# Substitutions in a nanobody modelled against dTDP-4-dehydrorhamnose 3,5-epimerase

The starting design was a 125-residue nanobody, placed with all three CDR loops against strands and adjoining loops of a bacterial dTDP-4-dehydrorhamnose 3,5-epimerase. All structures and binding outcomes described here were computed, and none was tested experimentally.

Target sequence: MEFLPTKLSGCSLIRMQPVGDSRGYFVRTFCAREFSEHGIEPHLAQASYSFNARRGTLRGLHFQAAPAMEDKLVRCIRGAIFDVMVDIRPGSPTFGDWVGYELSDSNHLQLHSVRGFAHGFQALTDDCIVAYHIAQFYEADKSAGIRWDDPDIGVEWPLEPTDQSPRDLQLPLLKDIDQERLMPY

Starting nanobody: QVQLQESGGGLVQAGGSLRLSCAASGRTDSISLMGWFRQAPGKEREFVAAITSTLLLTKYVDSVKGRFTISRDNSKNTVYLEMNSLKPEDTAVYYCGAAIGGFITSTSPKYFDYWGQGTQVTVSS

Structure prediction before any mutation:
Amino acid sequence: MEFLPTKLSGCSLIRMQPVGDSRGYFVRTFCAREFSEHGIEPHLAQASYSFNARRGTLRGLHFQAAPAMEDKLVRCIRGAIFDVMVDIRPGSPTFGDWVGYELSDSNHLQLHSVRGFAHGFQALTDDCIVAYHIAQFYEADKSAGIRWDDPDIGVEWPLEPTDQSPRDLQLPLLKDIDQERLMPY
Amino acid sequence: QVQLQESGGGLVQAGGSLRLSCAASGRTDSISLMGWFRQAPGKEREFVAAITSTLLLTKYVDSVKGRFTISRDNSKNTVYLEMNSLKPEDTAVYYCGAAIGGFITSTSPKYFDYWGQGTQVTVSS
């Protein structure tokens, strides 16, 4: 795997290396040794996937509040998504800044963040399957988030949203989040 | 990793047309955004147009809207810039750029990971 820095310290693109022949290919998506060698948390607590039926489906922006912060690895295993990470570490020189990348079943990219980021994505195609490897257990009372359209963050989503959960539509603006819930830089 | 080769530059009279091509080779599977930038003498490299791989979304600088068209042939890993109604102010070296996982919102040169060597476009009056 190739580990590529982004504009946000603690957020990395990972370029997977498929090995193929006439039958197709094999690709390693996670390696604890390679992750450790690049300073990425190799611990896997939970692995999950979501199905996203409609182009334009938008999930996020999500995080878990301190002390249950998440290191998160994201890939698209069917279709394509616009995947977003937002730096929400108080005191960070990039606090409130974001990166967005296309992740697809054909471009062999993953996006990783250390703890202290909020995550969201928008489906670019119908029938998207998104996979997550997370280095923290889900804790319902720590589940938190930020409005997808927060004007101070200013994420430039590529499509009009077609499906969003009622919970995501009620998430607070970044300025209104209790900073005790955030991980300092 | 990824090599970009531009072609199609040259000298043309004002009002004329040119078609630029950028062929990508190497590990192109991770390239989600390709685009064109230009640099006139004494100026910084500026965004002209870009196109994404999945949605074929396009973005243009305002000064070329309606005159330039970007397109992408994924089977050849090649991006084209059709330049019509050329003006003397379009004179520049045109650079092809490519971004790993890039998206249409990333139009600054700093977001592009690979660059071609450039092709000269000169528009005479």
């Amino acid at each position: 795997m190739e580990f590529l820095p982004t504009k946000l310290s603690g957020c990395s693109l990972i370029r997977m290396q498929p090995v193929g022949d006439s039958r197709g290919y094999f690709v390693r998506t996670f390696c604890a040794r390679e992750f450790s060698e690049h300073g990425i948390e190799p611990h896997l607590a939970q692995a999950s996937y979501s199905f996203n039926a409609r182009r334009g489906t938008l999930r996020g922006l999500h995080f878990q509040a301190a002390p249950a912060m998440e290191d998160k690895l994201v890939r698209c295993i069917r279709g394509a998504i616009f995947d977003v990470m937002v730096d929400i570490r108080p005191g960070s020189p990039t606090f409130g800044d974001w990166v967005g990348y296309e992740l697809s079943d054909s471009n062999h990219l993953q996006l990783h963040s250390v703890r202290g980021f909020a995550h969201g994505f928008q489906a670019l195609t119908d029938d998207c399957i998104v996979a997550y490897h997370i280095a923290q257990f889900y804790e319902a009372d720590k589940s938190a988030g930020i409005r997808w359209d927060d004007p101070d963050i200013g994420v430039e989503w590529p499509l009009e949203p077609t499906d969003q959960s009622p919970r995501d539509l009620q998430l607070p603006l970044l300025k209104d989040i209790d900073q005790e819930r955030l991980m300092p830089y | 990793q990824v090599q970009l080769q531009e072609s199609g530059g040259g000298l043309v009279q004002a009002g004329g047309s040119l078609r630029l091509s950028c062929a990508a080779s190497g590990r192109t599977d991770s390239i989600s955004l390709m685009g064109w930038f230009r640099q006139a003498p004494g100026k910084e490299r500026e965004f002209v147009a870009a196109i994404t791989s999945t949605l074929l979304l396009t973005k243009y600088v305002d000064s070329v809207k309606g005159r330039f068209t970007i397109s992408r042939d994924n089977s050849k890993n090649t991006v084209y810039l059709e330049m019509n109604s050329l003006k003397p102010e379009d004179t520049a070296v045109y650079y092809c750029g490519a971004a790993i996982g890039g998206f249409i919102t990333s139009t600054s040169p700093k977001y592009f990971d690979y660059w071609g060597q450039g092709t000269q476009v000169t528009v005479s009056s």

Numbering is sequential along each chain, rather than by an antibody scheme. CDR1 lay against target Arg15, while CDR2 hydrogen-bonded to target Glu102 and covered Leu124, Pro158 and Leu159. CDR3 paired its backbone with that of the same glutamate and reached target Leu4, Leu109, Phe82 and Trp98.

Substitutions always refer to the nanobody. Each candidate was made from and compared with the baseline, the best design up to that point.

## G101N, T105L and Y114R

In CDR3, Gly101 made the backbone hydrogen bond with target Glu102, Thr105 rested against target Trp98 and Glu156, and Tyr114 grazed target Arg15. Replacing all three made predicted binding much weaker, and the candidate was discarded. It could not be placed reliably. Losing glycine may have strained the backbone pairing, but the substitutions could not be assessed separately.

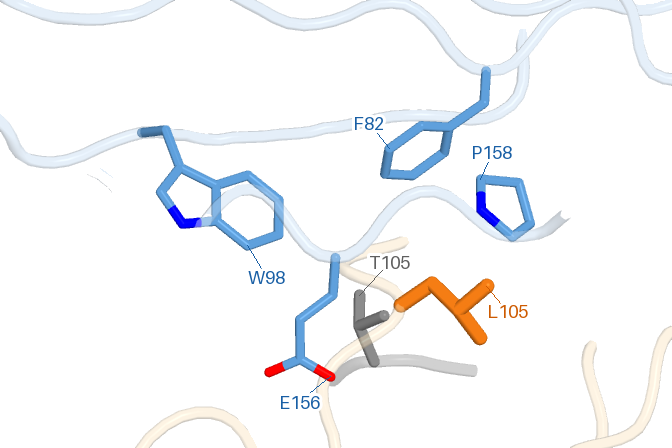
T105L near target Phe82, Trp98, Glu156 and Pro158, with the old side chain in gray, the new one in orange and target residues in blue. Dashes in these pictures mark polar contacts in a single prediction; the text goes by what most predictions agree on, which may be fewer bonds.

## R27Q

Arg27 in CDR1 lay against target Arg15, despite their shared charge, and hydrogen-bonded to the backbone of target Met16. With glutamine, predicted binding was sharply reduced, so arginine stayed. No dependable pose emerged, suggesting that arginine's reach and hydrogen bonding outweighed any repulsion.

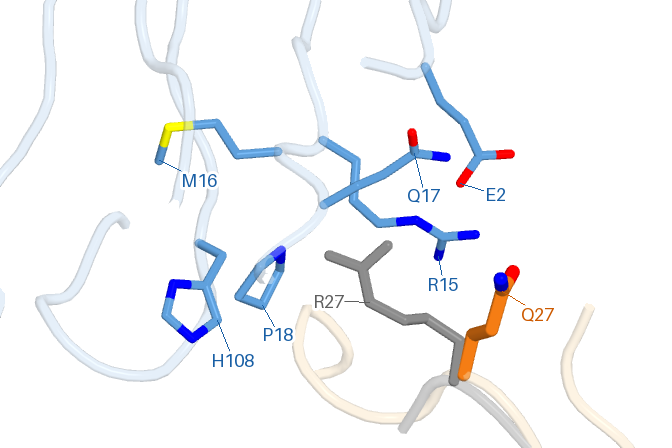
R27Q, laid onto the earlier design's pose, near target Arg15, Met16 and Gln17.

## S53W

Ser53 in CDR2 hydrogen-bonded to target Glu102. Tryptophan gave far weaker predicted binding and was dropped. The binding position became uncertain, possibly because the broad, rigid ring could not fit beside the glutamate.

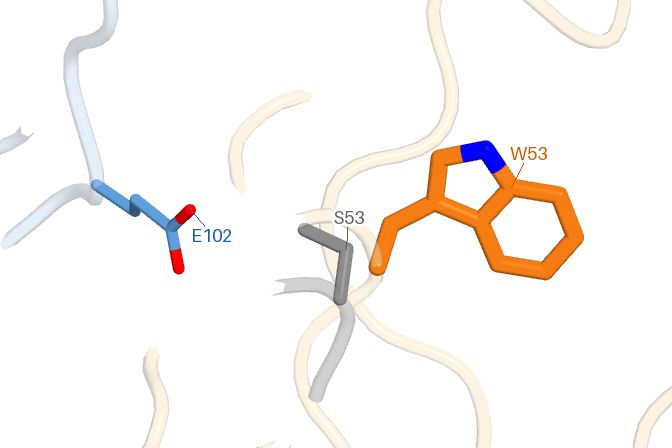
S53W beside target Glu102.

## R27T

This candidate put threonine in place of Arg27, the CDR1 contact with target Arg15 and Met16. Predicted binding was greatly reduced, and the baseline stood. Again no pose was credible; threonine was probably too short to take over arginine's contacts.

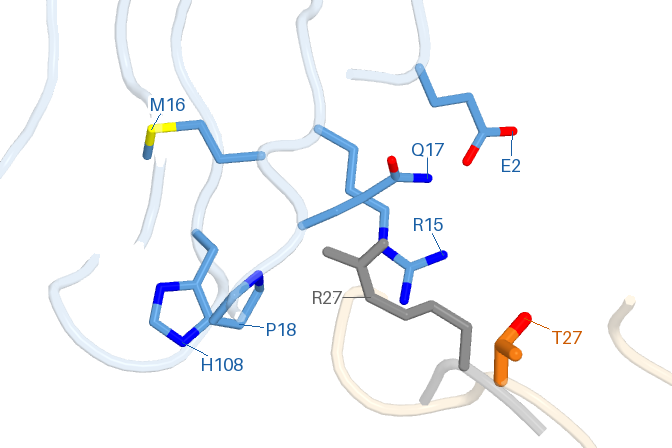
R27T near target Arg15, Met16 and Gln17.

## T105Y

Tyrosine replaced Thr105, which touched target Trp98 and Glu156 from CDR3. The candidate had much weaker predicted binding and was set aside. Without a trustworthy pose, the contacts offered no explanation, and the result spoke only for tyrosine in this sequence background.

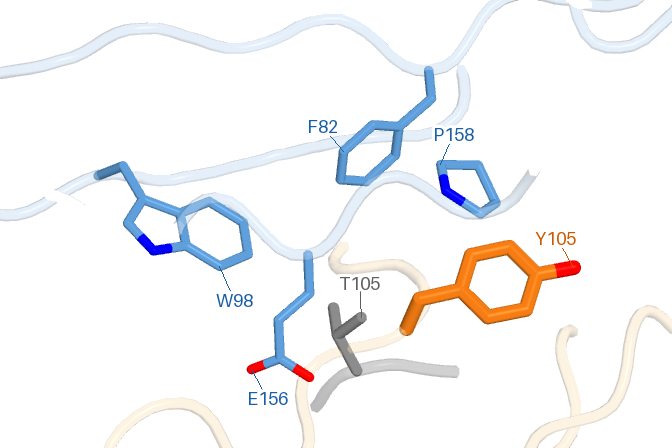
T105Y near target Phe82, Trp98, Glu156 and Pro158.

## T105I

Isoleucine kept the branched shape of Thr105, next to target Trp98 and Glu156, but removed its hydroxyl. A large reduction in predicted binding followed, and threonine was retained. The complex was not modelled convincingly. Added hydrophobicity alone appeared insufficient here.

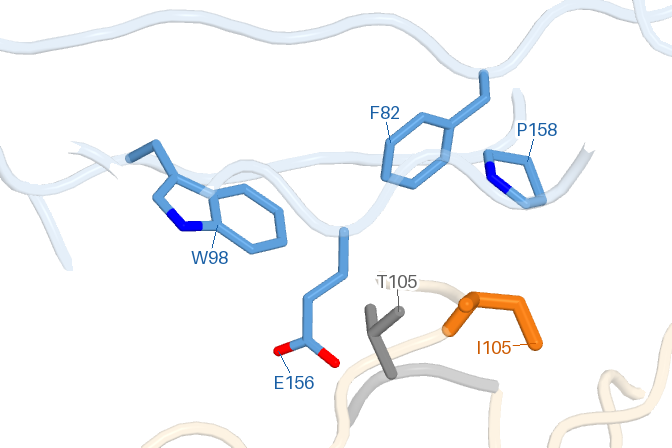
T105I near target Phe82, Trp98, Glu156 and Pro158.

## L55Y

Leu55 in CDR2 nestled against target Leu124 and Leu159. Predicted binding was far weaker with tyrosine, which was not kept. No reliable placement was found, perhaps because this aliphatic patch could not accommodate a longer, flat side chain with a polar tip.

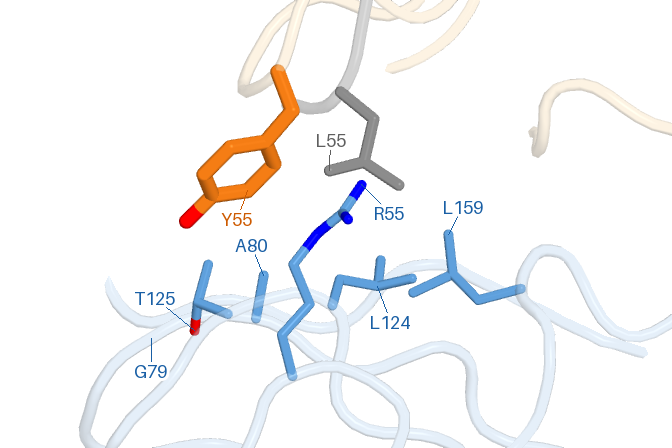
L55Y near target Ala80, Leu124, Thr125 and Leu159.

## S106N

Ser106 in CDR3 had no persistent contact with the target. Asparagine greatly improved predicted binding, and this candidate became the baseline. Asn106 made no lasting contact either, although nanobody Arg27 gained a hydrogen bond to target Gln17. The contacts did not readily explain so large a gain, which may have come indirectly from the conformation of CDR3.

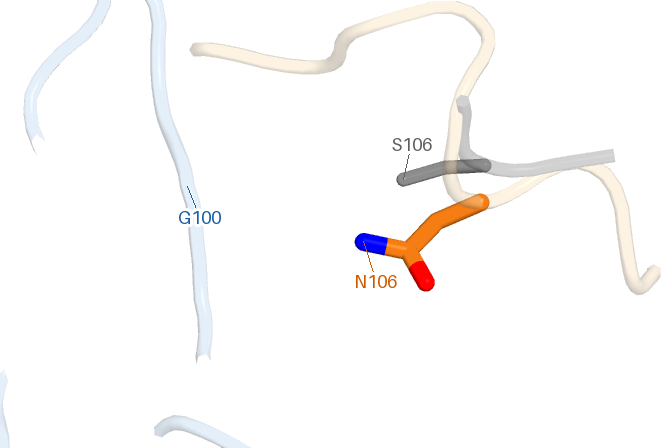
S106N near target Gly100.

## F103Y

Phe103 in CDR3 sat against target Phe82 and Pro158. Adding a hydroxyl to its ring reduced predicted binding, so phenylalanine remained. Tyr103 still met target Phe82 but exchanged Pro158 for Trp98 and Gly100, while nanobody Thr105 lost its contact with target Trp98. The hydroxyl probably shifted the ring out of its hydrophobic seat and toward its neighbour's.

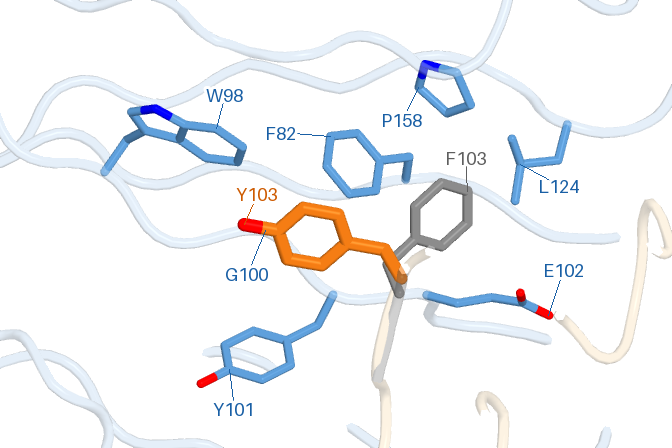
F103Y among target Phe82, Trp98, Gly100 and Pro158.

## T54Q, L55N and G102T

In CDR2, Thr54 touched target Ala80 and hydrogen-bonded to Glu102, and Leu55 covered target Leu124 and Leu159. Gly102 in CDR3 only brushed target Glu102. Together the substitutions left predicted binding much weaker, and none was adopted. The pose was undetermined. A polar amide facing two leucines was a plausible cause, though either other change could have contributed.

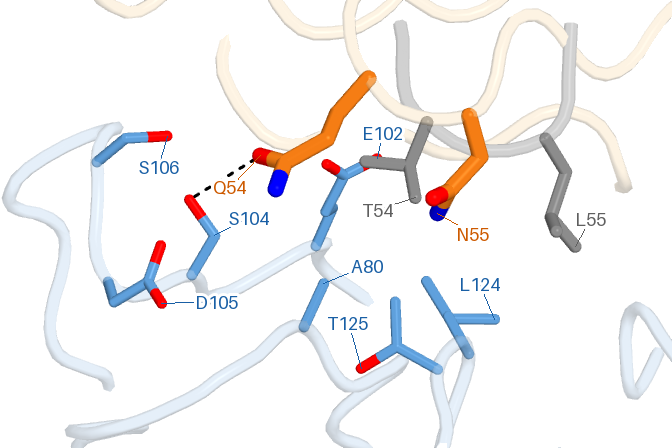
T54Q and L55N near target Ala80, Glu102 and Leu124.

## R27V, T54N and F103L

This candidate altered every CDR. Arg27 engaged target Arg15, Met16 and Gln17; Thr54 met target Ala80 and Glu102; and Phe103 contacted target Phe82 and Pro158. Predicted binding was severely reduced, leaving the baseline in place. No convincing complex formed in the model. Losing Arg27 may have been enough, given its earlier replacements, but the individual effects were unresolved.

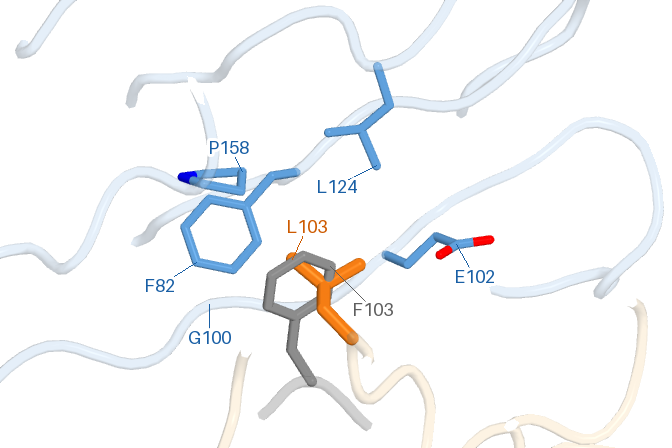
F103L near target Phe82, Leu124 and Pro158.

## D29Y, L57I and Y114N

In the baseline, Asp29 in CDR1 hydrogen-bonded to target His108, Leu57 in CDR2 lightly touched target Pro158, and Tyr114 in CDR3 hydrogen-bonded to target Arg15. The combination had weaker predicted binding and was not pursued.

Tyr29 spread across target Arg15, Pro18, Asn107 and His108 and hydrogen-bonded to the Met16 backbone. However, nanobody Arg27 lost its packing and hydrogen bonds in that region, and neither Ile57 nor Asn114 held a steady contact. The new ring seemed to displace arginine, although the losses at the other substituted positions could also account for the result.

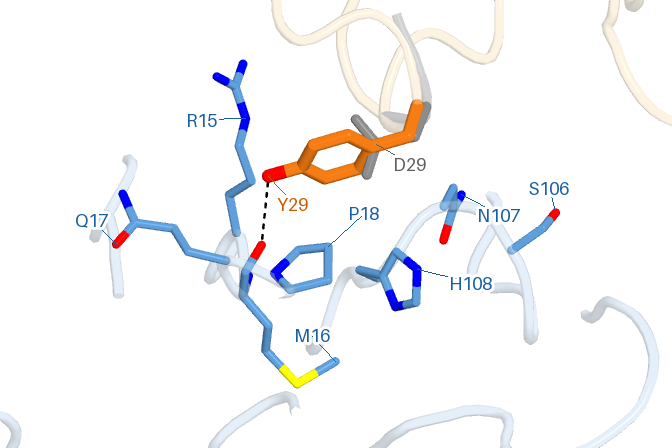
D29Y near target Arg15, Met16, Pro18, Asn107 and His108.

## L55I

Leu55, against target Leu124 and Leu159, was exchanged for its isomer. Predicted binding improved, and isoleucine entered the baseline. Ile55 kept both contacts. Elsewhere, nanobody Arg27 gained a backbone hydrogen bond to target Arg15, Phe103 reached target Glu102, and Thr105 reached target Phe82. Branching closer to the backbone may have seated the whole nanobody more snugly while preserving the aliphatic match.

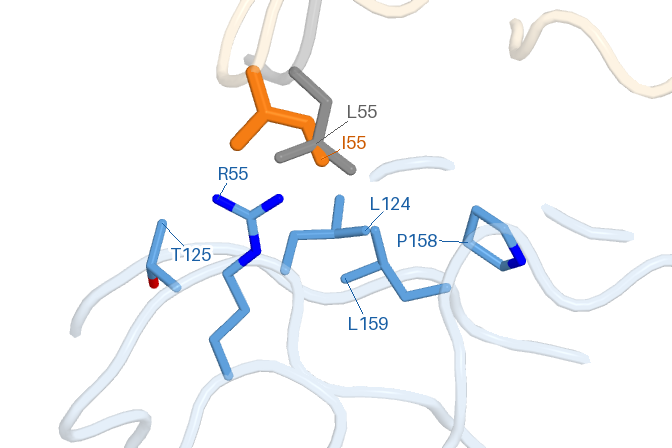
L55I near target Leu124, Pro158 and Leu159.

## S53K, T105Y and Y111D

Before these substitutions, Ser53 hydrogen-bonded to target Glu102, Thr105 touched target Phe82, Trp98 and Glu156, and Tyr111 in CDR3 leaned on target Lys7. The candidate showed stronger predicted binding and became the baseline with all three changes.

Tyr105 lay against target Phe82, Trp98 and Gly100 and hydrogen-bonded to the Gly100 backbone. Lys53 only skimmed target Glu102, and Asp111 had no consistent contact. The aromatic packing was an attractive explanation, but this candidate alone could not apportion credit. Since T105Y had sharply reduced predicted binding in the starting design, its effect apparently depended on the accompanying substitutions.

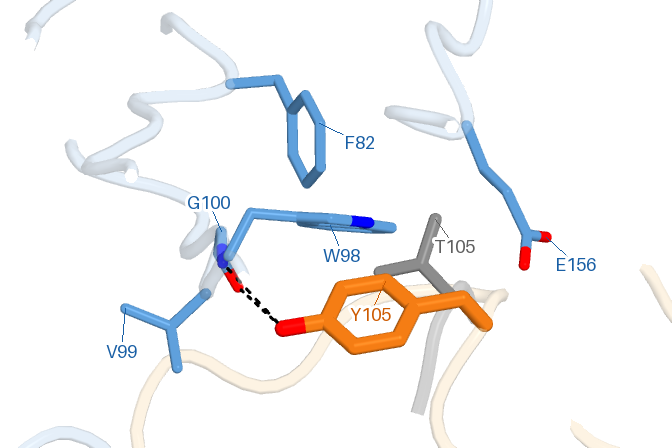
T105Y near target Phe82, Trp98, Gly100 and Glu156.

## S30T, I55D and I100M

Ser30 in CDR1 hydrogen-bonded to target Arg15 and touched Leu109. Ile55 covered target Leu124 and Leu159, and Ile100 in CDR3 met target Leu4 and Leu109. Predicted binding became far weaker, and the baseline was kept. No pose could be trusted. Burying aspartate against leucines was probably costly, though its effect was not isolated.

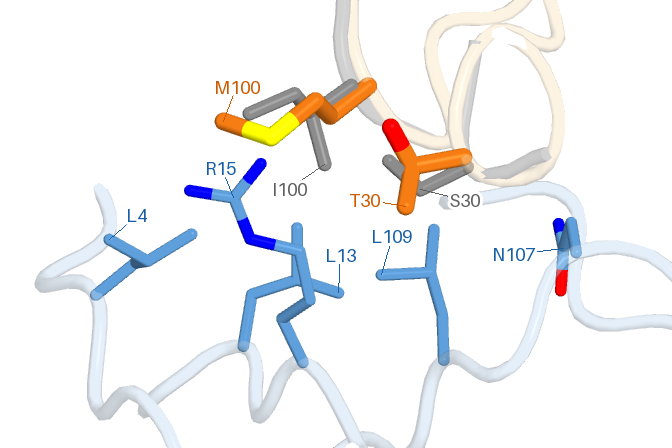
I100M and S30T near target Leu4, Leu13, Arg15 and Leu109.

## Y105T

This reversion removed the Tyr105 ring from target Phe82, Trp98 and Gly100, along with its hydrogen bond to the Gly100 backbone. Predicted binding was reduced, so tyrosine stayed. Thr105 contacted only target Trp98 and Glu156. The comparison isolated a benefit of tyrosine in this background, probably from its aromatic packing and hydrogen bond.

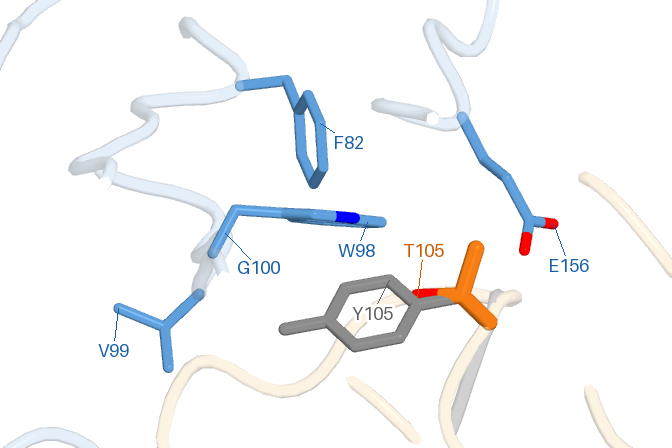
Y105T near target Phe82, Trp98, Gly100 and Glu156.

## The final design and the target's preferences

The best design carried S53K, L55I, T105Y, S106N and Y111D. Its interface was modelled with confidence, and its predicted binding was much stronger than that of the starting design.

Final nanobody: QVQLQESGGGLVQAGGSLRLSCAASGRTDSISLMGWFRQAPGKEREFVAAITKTILLTKYVDSVKGRFTISRDNSKNTVYLEMNSLKPEDTAVYYCGAAIGGFIYNTSPKDFDYWGQGTQVTVSS

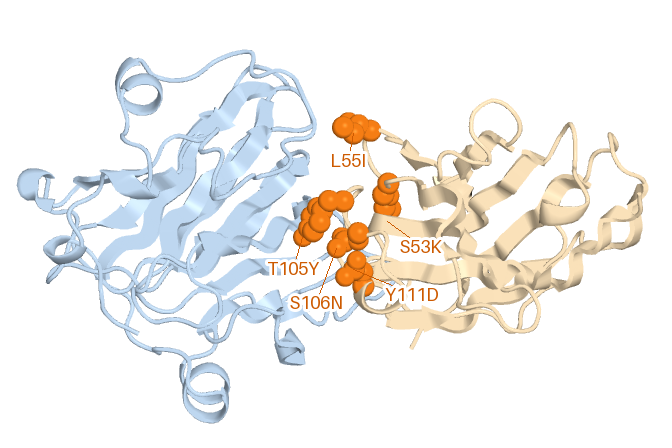
The final complex, with the target in pale blue, the nanobody in pale orange and side chains differing from the start as orange spheres.

Around target Arg15, Met16 and Gln17, the predictions favored the long, hydrogen-bonding nanobody Arg27, accompanied by Ser30 and Tyr114, with Asp29 bonding to target His108. Target Glu102 was held by nanobody Thr54 and the Gly101 backbone, and target Leu4 and Leu109 by nanobody Ile100. Apart from Arg27, these residues were changed only in combinations, so their individual requirements remained uncertain.

On the hydrophobic surface, the predictions favored an aliphatic residue at nanobody position 55, preferably isoleucine, against target Leu124 and Leu159. Phenylalanine at 103 suited target Phe82 and Pro158. Tyrosine at 105 suited target Phe82, Trp98 and Gly100, though this was seen only alongside the other final substitutions. Asparagine at 106 was strongly favored despite lacking a steady contact.

The predictions argued against shortening nanobody Arg27, placing tryptophan at 53, adding a hydroxyl to Phe103, or putting tyrosine and probably polar or charged residues at 55. They also gave little support to new contacts gained at the expense of a neighbour's.